The target is a thioesterase from Streptomyces.

Target sequence: MQKAEELELRLFVFHHSGGSHLMYRDWPSFFPAGWDVRVPDAPGRGPRDGRLPVKNMGALIEYFLNELDDGLTGRFAFFGHSLGGAVAYELTRRLLEAGRTPPVWLGVSARGTLLPDGDGTRRHLLSDAELRRELTAMGGTAPSVLDHQELWDLFAPTIRSDLRISETWRTAPLAAPLQVPLSVFGGTEDHIAPPHRLEGWAAASQRFMGLHLFEGGHFYFQDRLVEVAERIQDDVRCALLLARAPSAVAR

Starting minibinder sequence: MIKEMIEKIKEFADNFSNRYASKVLALKDFLEGEGKTEKQDNEDLYWAYEYLSIVAREMKEDDDVDEDDVEKLIDLIDEIKEVLLENPQ

Co-folded model of the target and the binder:
């Protein structure tokens, strides 16, 4: 019989554009019982959240800082997919700038670094027909939903709002690479965030742990969550061990 | 059970009678289909949850909607969520 478990780690998983916590409802079962896996919703998800959609990444980050507040203490890690990757990165920056405890590990999935002129894409401005085609190729939204006009009409504003946040994301250049261990994840056949677009993350952290590629597209972790979760666990545990090692630098 | 929940949503849609009734009936049309696998039903139920959540938020902001209708819809949405959490893919 297993003893009552202590909290070992809190893992926050930030969802993609148009997503919600329920799309990641399987994730907790792939992590150890001592891990508290949380998937926070962006504003305007669920039946009770009457908040208006936020306008940009800055507002989204303020929202998450307020919503997660007490949960951003002790031993925690961030993983973010697509839009959620940018969120996880920006939250880490904001915690560090505020002198607050940073995550022990940052995972960024299927999201390239910010280019000087921004994201470079404008899918939030596409016609309905073009956007539906892009989403079909990307995955994450069922084709049956994309092909049903009345469902599409209701979902499209949220999808476009989330895409706009991601595609208008701007942030100041780093004065120095992050001190937080960083791993990057992607799909070998991802046409939205191809492997070569992910390589730029190596410069974002002094503790870059690697780029992990899996066979698949933009949602490469579907059908292989065991493998992806094991990689996350390995990297987090490695990050924790490295944090205990004596450092030659006093900072 | 997922299929039972889908049938419950369809029955709810047939009996829902305020100015949002057409939006709720559109979900019934989406849920129709023969030969769906359990995985497809699970996915359909997830999208039903998300769709109805939007309808509920719109109804909450509509001063002409009876608060009881909002509560009935939210109760259904809560039940859908419970089924989804108990039946992971």
């Amino acid at each position: 019989m297993q003893k009552a478990e202590e909290l070992e780690l809190r893992l926050f998983v930030f969802h993609h554009s148009g997503g919600s916590h329920l799309m990641y409802r399987d994730w907790p079962s792939f992590f150890p019982a001592g891990w508290d896996v949380r998937v926070p919703d962006a504003p305007g998800r669920g039946p009770r959240d009457g908040r208006l959609p936020v306008k940009n990444m800055g507002a989204l980050i303020e929202y998450f800082l307020n919503e997660l507040d007490d949960g951003l203490t002790g031993r925690f890690a961030f993983f973010g997919h697509s839009l959620g990757g940018a969120v996880a990165y920006e939250l880490t920056r904001r915690l560090l700038e505020a002198g607050r405890t940073p995550p022990v590990w940052l995972g960024v999935s299927a999201r390239g670094t910010l280019l000087p002129d921004g994201d470079g894409t404008r899918r939030h401005l596409l016609s309905d027909a073009e956007l539906r085609r892009e989403l079909t190729a990307m995955g994450g939204t069922a084709p049956s939903v994309l092909d049903h006009q009345e469902l599409w009409d209701l979902f499209a504003p949220t999808i476009r709002s989330d895409l706009r946040i991601s595609e208008t994301w701007r942030t100041a250049p780093l004065a120095a690479p992050l001190q937080v261990p960083l791993s990057v994840f992607g799909g070998t056949e991802d046409h939205i965030a191809p492997p070569h677009r992910l390589e730029g993350w190596a410069a974002a952290s002094q503790r870059f742990m690697g780029l992990h590629l899996f066979e698949g597209g933009h949602f490469y972790f579907q059908d292989r969550l065991v493998e992806v979760a094991e990689r996350i666990q390995d990297d987090v545990r490695c990050a924790l061990l490295l944090a205990r090692a004596p450092s030659a630098v006093a900072r | 059970m997922i299929k039972e929940m889908i049938e419950k949503i369809k029955e709810f849609a047939d009996n829902f009678s305020n100015r949002y009734a057409s939006k709720v009936l559109a979900l019934k049309d989406f849920l129709e289909g023969e030969g769906k696998t359990e995985k497809q039903d699970n996915e359909d139920l997830y999208w039903a949850y998300e769709y109805l959540s939007i309808v509920a938020r719109e109804m909450k902001e509509d001063d002409d909607v009876d608060e009881d209708d909002v509560e009935k819809l939210i109760d259904l949405i809560d039940e859908i969520k419970e089924v989804l959490l108990e039946n992971p893919q």

Every structure and outcome described here came from computational prediction, and none was measured.

## Round 1: position 72

Replacing a lysine in the binder's helix 4, p.Lys72Glu, left predicted binding essentially unchanged. Neither side chain made lasting contact with the target, which probably explains why reversing the charge mattered so little. The starting sequence remained the working design.

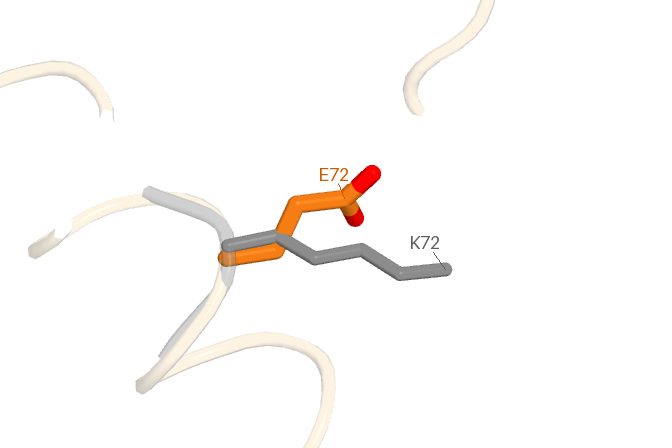
The p.Lys72Glu site, with the old side chain gray and the new one orange; target residues, blue in these close-ups, are too distant to appear. In every panel, a dashed line is a polar contact in that particular model; the text counts only contacts that most of the models share.

## Round 2: positions 30, 42 and 61

With p.Phe30Trp, p.Asn42Leu and p.Glu61Arg together, the binder was predicted to bind better. In helix 2, Trp30 kept phenylalanine's contacts with target Ser144, Val145, His148 and Leu151 and added hydrogen bonds to Ser144, including its backbone. Unlike phenylalanine, tryptophan has a ring NH to donate.

In helix 3, Leu42 gave up asparagine's hydrogen bond to target Arg25, while Arg61 brushed target Gly50 and Leu52, which glutamate had not reached. Trp30 was a plausible contributor, but no single replacement could be credited. All three entered the working design.

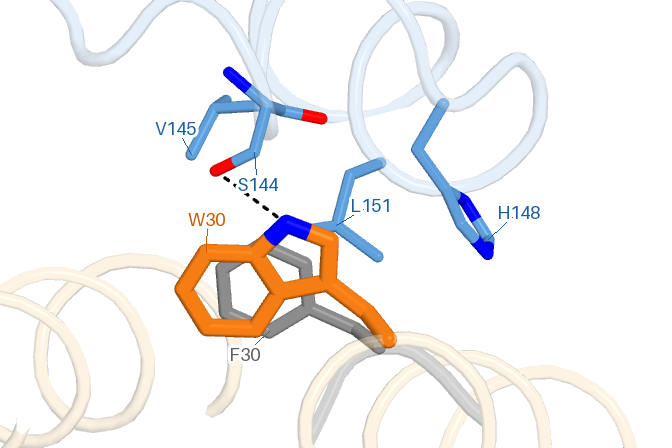
The p.Phe30Trp replacement beside target Ser144, Val145, His148 and Leu151.

## Round 3: positions 30, 81 and 89

Combining p.Trp30Tyr, p.Lys81Asp and p.Gln89Phe made the binder about as likely to bind as the working design, by the model. Tyr30 covered the same patch and still hydrogen-bonded to target Ser144, though no longer to its backbone. Asp81, in helix 4, traded contacts with target His21 and Leu22 for a salt bridge with Arg25. The terminal Phe89 retained only a backbone hydrogen bond to target Asp26. Gains and losses may have cancelled, and none of the three was kept.

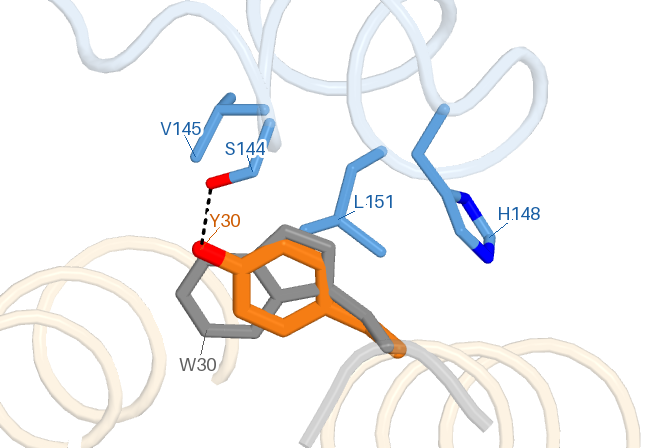
The p.Trp30Tyr replacement with target Ser144, Val145, His148 and Leu151.

## Round 4: position 43

The helix 3 replacement p.Glu43Gln was computed to be neutral. Glutamate had only grazed target Ala142, and glutamine made no persistent contact, so the charge seemed to contribute little. Glu43 stayed.

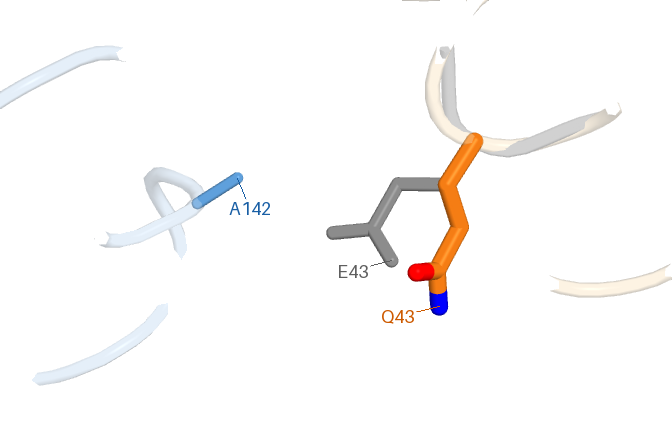
The p.Glu43Gln replacement near target Ala142.

## Round 5: position 81

The binder carrying p.Lys81Tyr was more likely to bind, by the model. Lysine had hydrogen-bonded to target His21 and rested against Leu22. Tyrosine did both and also lay against His21, while binder Glu50 and Leu84 gained contact with Leu22. A broad aromatic ring probably covered this histidine and leucine pair better than a flexible, charged chain. Tyr81 joined the working design.

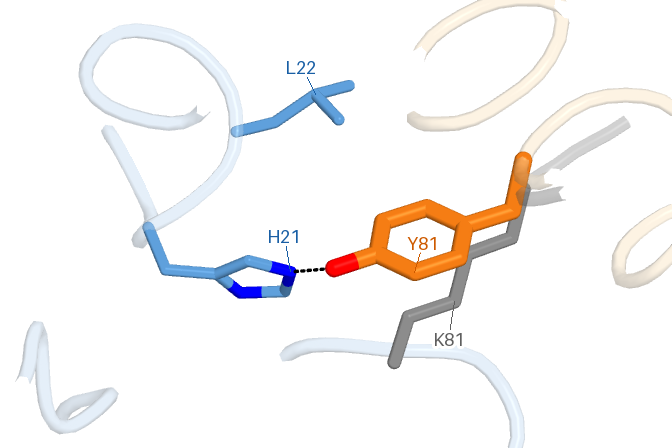
The p.Lys81Tyr replacement beside target His21 and Leu22.

## Round 6: position 27

In helix 2, p.Leu27Gln was computed to be strongly unfavorable. Both side chains made only glancing contact with target Leu151, but three neighboring binder residues lost their partners: Lys23 with target Leu154, Ala26 with Glu150, and Asp29 with His148. Leucine may have supplied hydrophobic support that held the helix in place and that polar glutamine could not provide. Leu27 was retained.

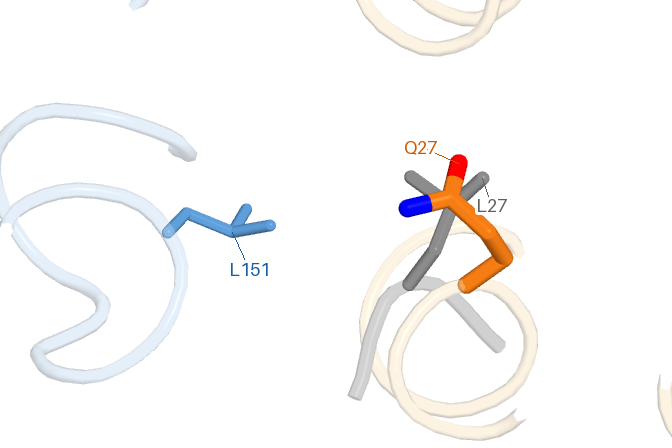
The p.Leu27Gln replacement near target Leu151.

## Round 7: position 56

With p.Ala56Glu in helix 3, the binder was predicted to bind much worse. Alanine had nestled against target Pro47, whereas glutamate found no stable partner. The binder settled differently on the target, losing contacts from Glu50 and Leu84 to target Leu22 and from Tyr81 to His21. The space beside the proline ring was probably too tight and nonpolar for a long, charged side chain. The working design kept Ala56.

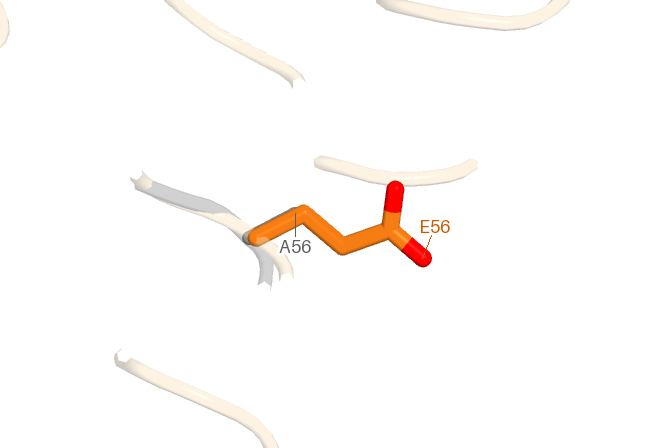
The p.Ala56Glu site, with the old binder overlaid on the new pose and no target residue near enough to draw.

## Round 8: position 57

Predicted binding held steady after p.Arg57Ser in helix 3. Arginine had hydrogen-bonded to the backbone of target Gly44 and Gly46 and lain along Gly44, Arg45 and Asp49. Serine lost that packing but bonded to the backbone of Gly44 and Asp49, suggesting that a small polar group could also satisfy this loop. Elsewhere, binder Tyr49 gained a hydrogen bond to target His21 as Tyr81 lost its own. The replacement was not adopted.

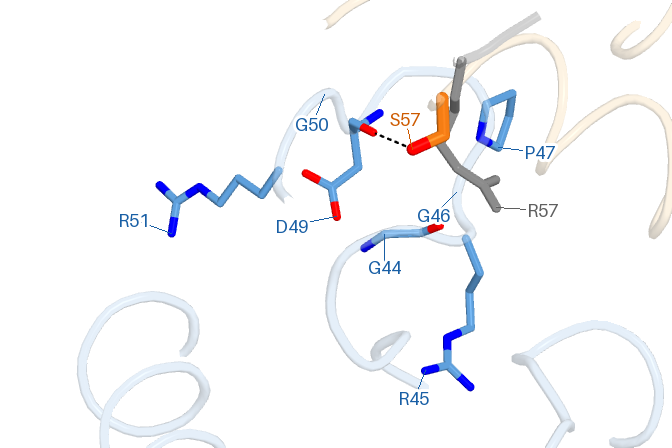
The p.Arg57Ser replacement beside target Gly44, Arg45, Gly46, Pro47, Asp49, Gly50 and Arg51.

## Round 9: position 43

The model found p.Glu43Asn neither favorable nor unfavorable. The shorter, uncharged asparagine skimmed target Ala142 just as glutamate had, consistent with a position on the rim of the interface. The working design was unchanged.

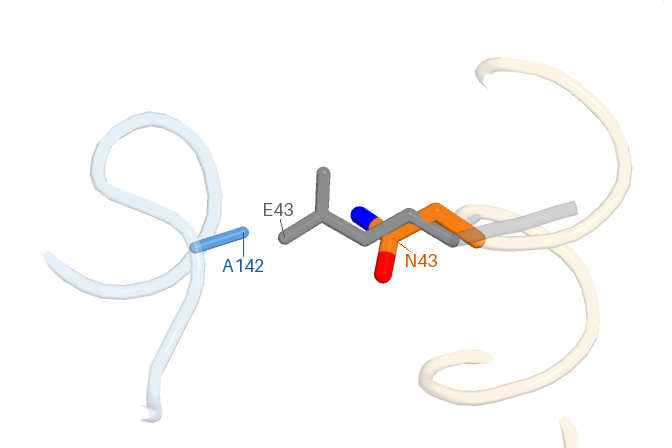
The p.Glu43Asn replacement near target Ala142.

## Round 10: position 51

A binder with p.Tyr51Leu in helix 3 was predicted to bind about equally well. Tyrosine had touched target Leu151, Leu154 and Phe155; leucine kept the first two and exchanged Phe155 for Val145. Binder Leu27 and Val55 also closed in on target Leu151 and Leu154, respectively. This greasy patch apparently accepted aliphatic as well as aromatic cover. Tyr51 remained.

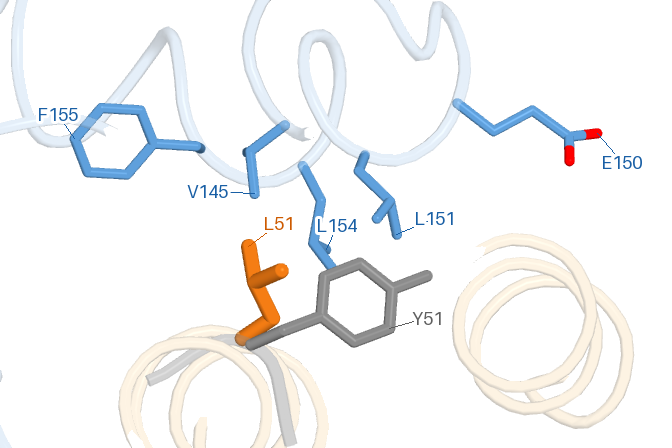
The p.Tyr51Leu replacement with target Val145, Glu150, Leu151, Leu154 and Phe155.

## Round 11: positions 50, 54 and 81

Together, p.Glu50Arg, p.Ile54Val and p.Tyr81Phe made the binder far less likely to bind, by the model. In helix 3, Arg50 bonded to the backbone of target Gly18 in place of glutamate's hydrogen bond to Ser20. The smaller Val54 kept isoleucine's contact with target Leu154 but lost Phe155. Phe81 still lay against target His21 and Leu22 but, lacking a hydroxyl, lost the hydrogen bond to His21. Any of these could have contributed, and all three were discarded.

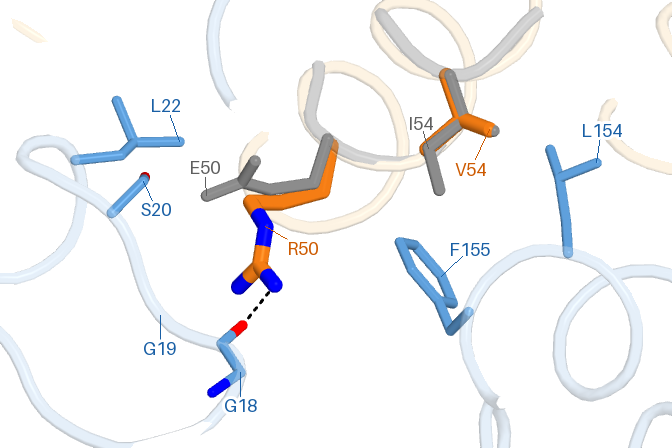
The p.Glu50Arg and p.Ile54Val replacements with target Gly18, Gly19, Ser20, Leu22, Leu154 and Phe155.

## Round 12: position 43

No real change in binding was predicted for p.Glu43Val. Valine, like glutamate, made only marginal contact with target Ala142, so a hydrophobic group seemed to have little to bury here. Binder Tyr81 lost its hydrogen bond to target His21 without evident cost, although other bonds formed elsewhere. Glu43 again stayed.

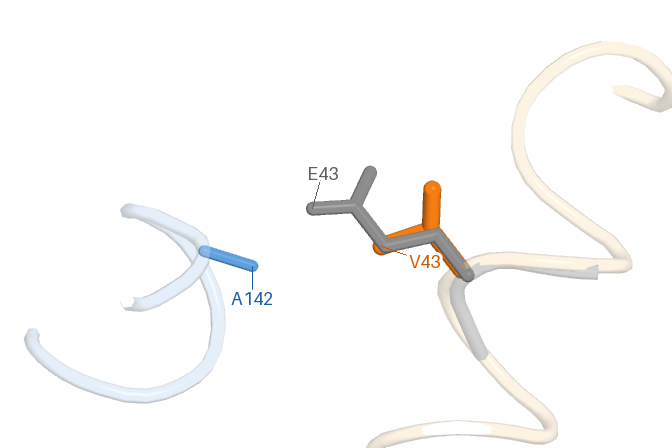
The p.Glu43Val replacement near target Ala142.

## Round 13: position 36

The replacement p.Lys36Tyr, in the loop after helix 2, was neutral by the model. Lysine had just reached target Ser144, and tyrosine did not engage the target, so the ring presumably had nothing to cover. It was not carried forward.

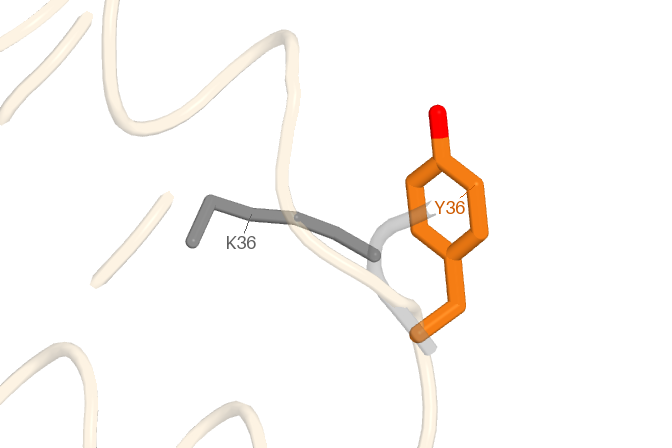
The p.Lys36Tyr site, with the old binder overlaid on the new pose and no target residue close enough to show.

## Round 14: position 29

Introducing p.Asp29Pro into helix 2 was computed to be unfavorable. Aspartate's hydrogen bond to target His148 disappeared, and the adjacent binder Trp30 lost its packing against target Ser144 and its bond to that residue's backbone. Proline has neither a polar side chain nor a backbone NH, so it may have both removed an anchor and distorted the helix. Asp29 was kept.

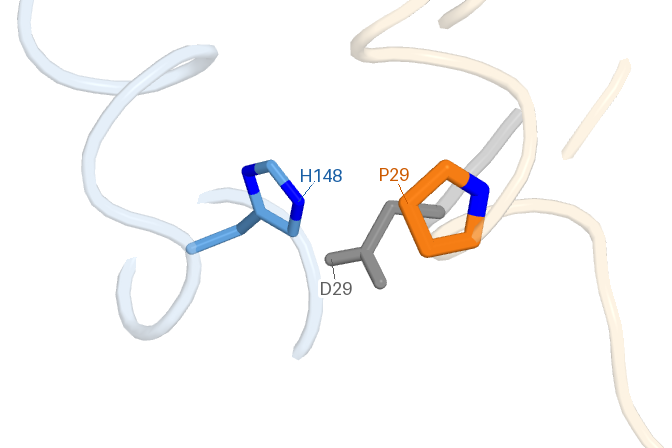
The p.Asp29Pro replacement beside target His148.

## Round 15: position 50

On its own, p.Glu50Arg was predicted to bind worse than the working design. Arginine again bonded to the backbone of target Gly18 instead of Ser20. It kept contact with target Phe155 but exchanged Leu22 for Gly19, and binder Ser53 came away from target Gly46. The longer, positive side chain probably fitted less well than a carboxylate able to accept serine's hydrogen bond.

The loss was smaller than in round 11, suggesting that Val54, Phe81 or both had added to that decline. Glu50 remained.

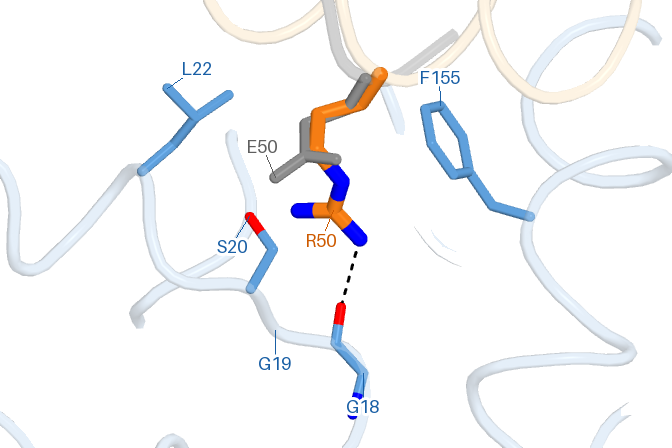
The p.Glu50Arg replacement with target Gly18, Gly19, Ser20, Leu22 and Phe155.

## Round 16: position 60

Predicted binding was much the same with p.Lys60Met in helix 3. Both side chains leaned against target Arg48, so the contact probably depended on their long nonpolar stems more than on charge. Lys60 stayed.

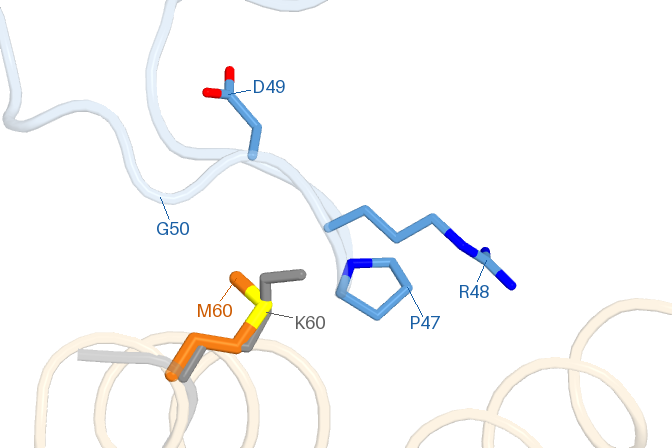
The p.Lys60Met replacement with target Pro47, Arg48, Asp49 and Gly50.

## The final design

The best design was the one from round 5, carrying p.Phe30Trp, p.Asn42Leu, p.Glu61Arg and p.Lys81Tyr. It was predicted to bind far better than the starting design, with a confidently modelled interface.

Final sequence: MIKEMIEKIKEFADNFSNRYASKVLALKDWLEGEGKTEKQDLEDLYWAYEYLSIVAREMKRDDDVDEDDVEKLIDLIDEIYEVLLENPQ

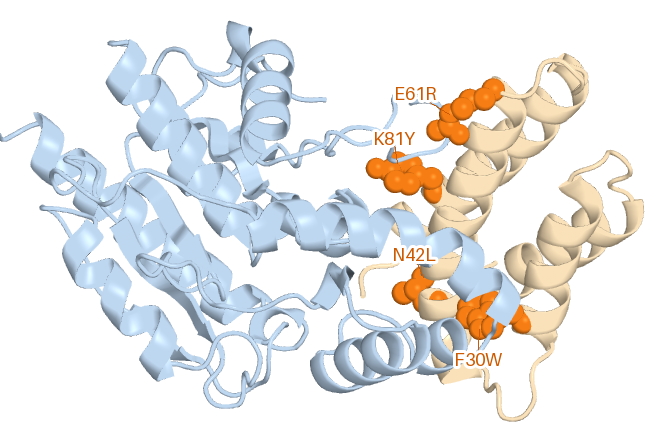
The whole final complex, with the target pale blue, the binder pale orange and the side chains that differ from the start as orange spheres.

## What the predictions favored

The models favored hydrophobic cover over target Val145, Leu151, Leu154 and Phe155, supplied by binder Trp30, Trp47, Tyr51 and Ile54, with leucine also acceptable at 51. An aromatic residue able to hydrogen-bond to target Ser144 seemed to suit position 30, although it was never tested alone. Around target His21 and Leu22, the clearest single gain came from tyrosine at 81, alongside binder Tyr46, Tyr49 and Leu84.

The preferred polar anchors were binder Glu50 at target Ser20 and Asp29 at target His148. Against the target's Gly44 to Gly50 loop, the predictions favored a small, nonpolar residue at 56, accepted arginine or serine at 57, and retained the untested salt bridge from binder Asp78 to target Arg48.

They argued against glutamine in place of Leu27, proline at 29, arginine at 50 and glutamate at 56. Binder positions 36, 43, 60 and 72 tolerated the replacements tried but offered no predicted gain.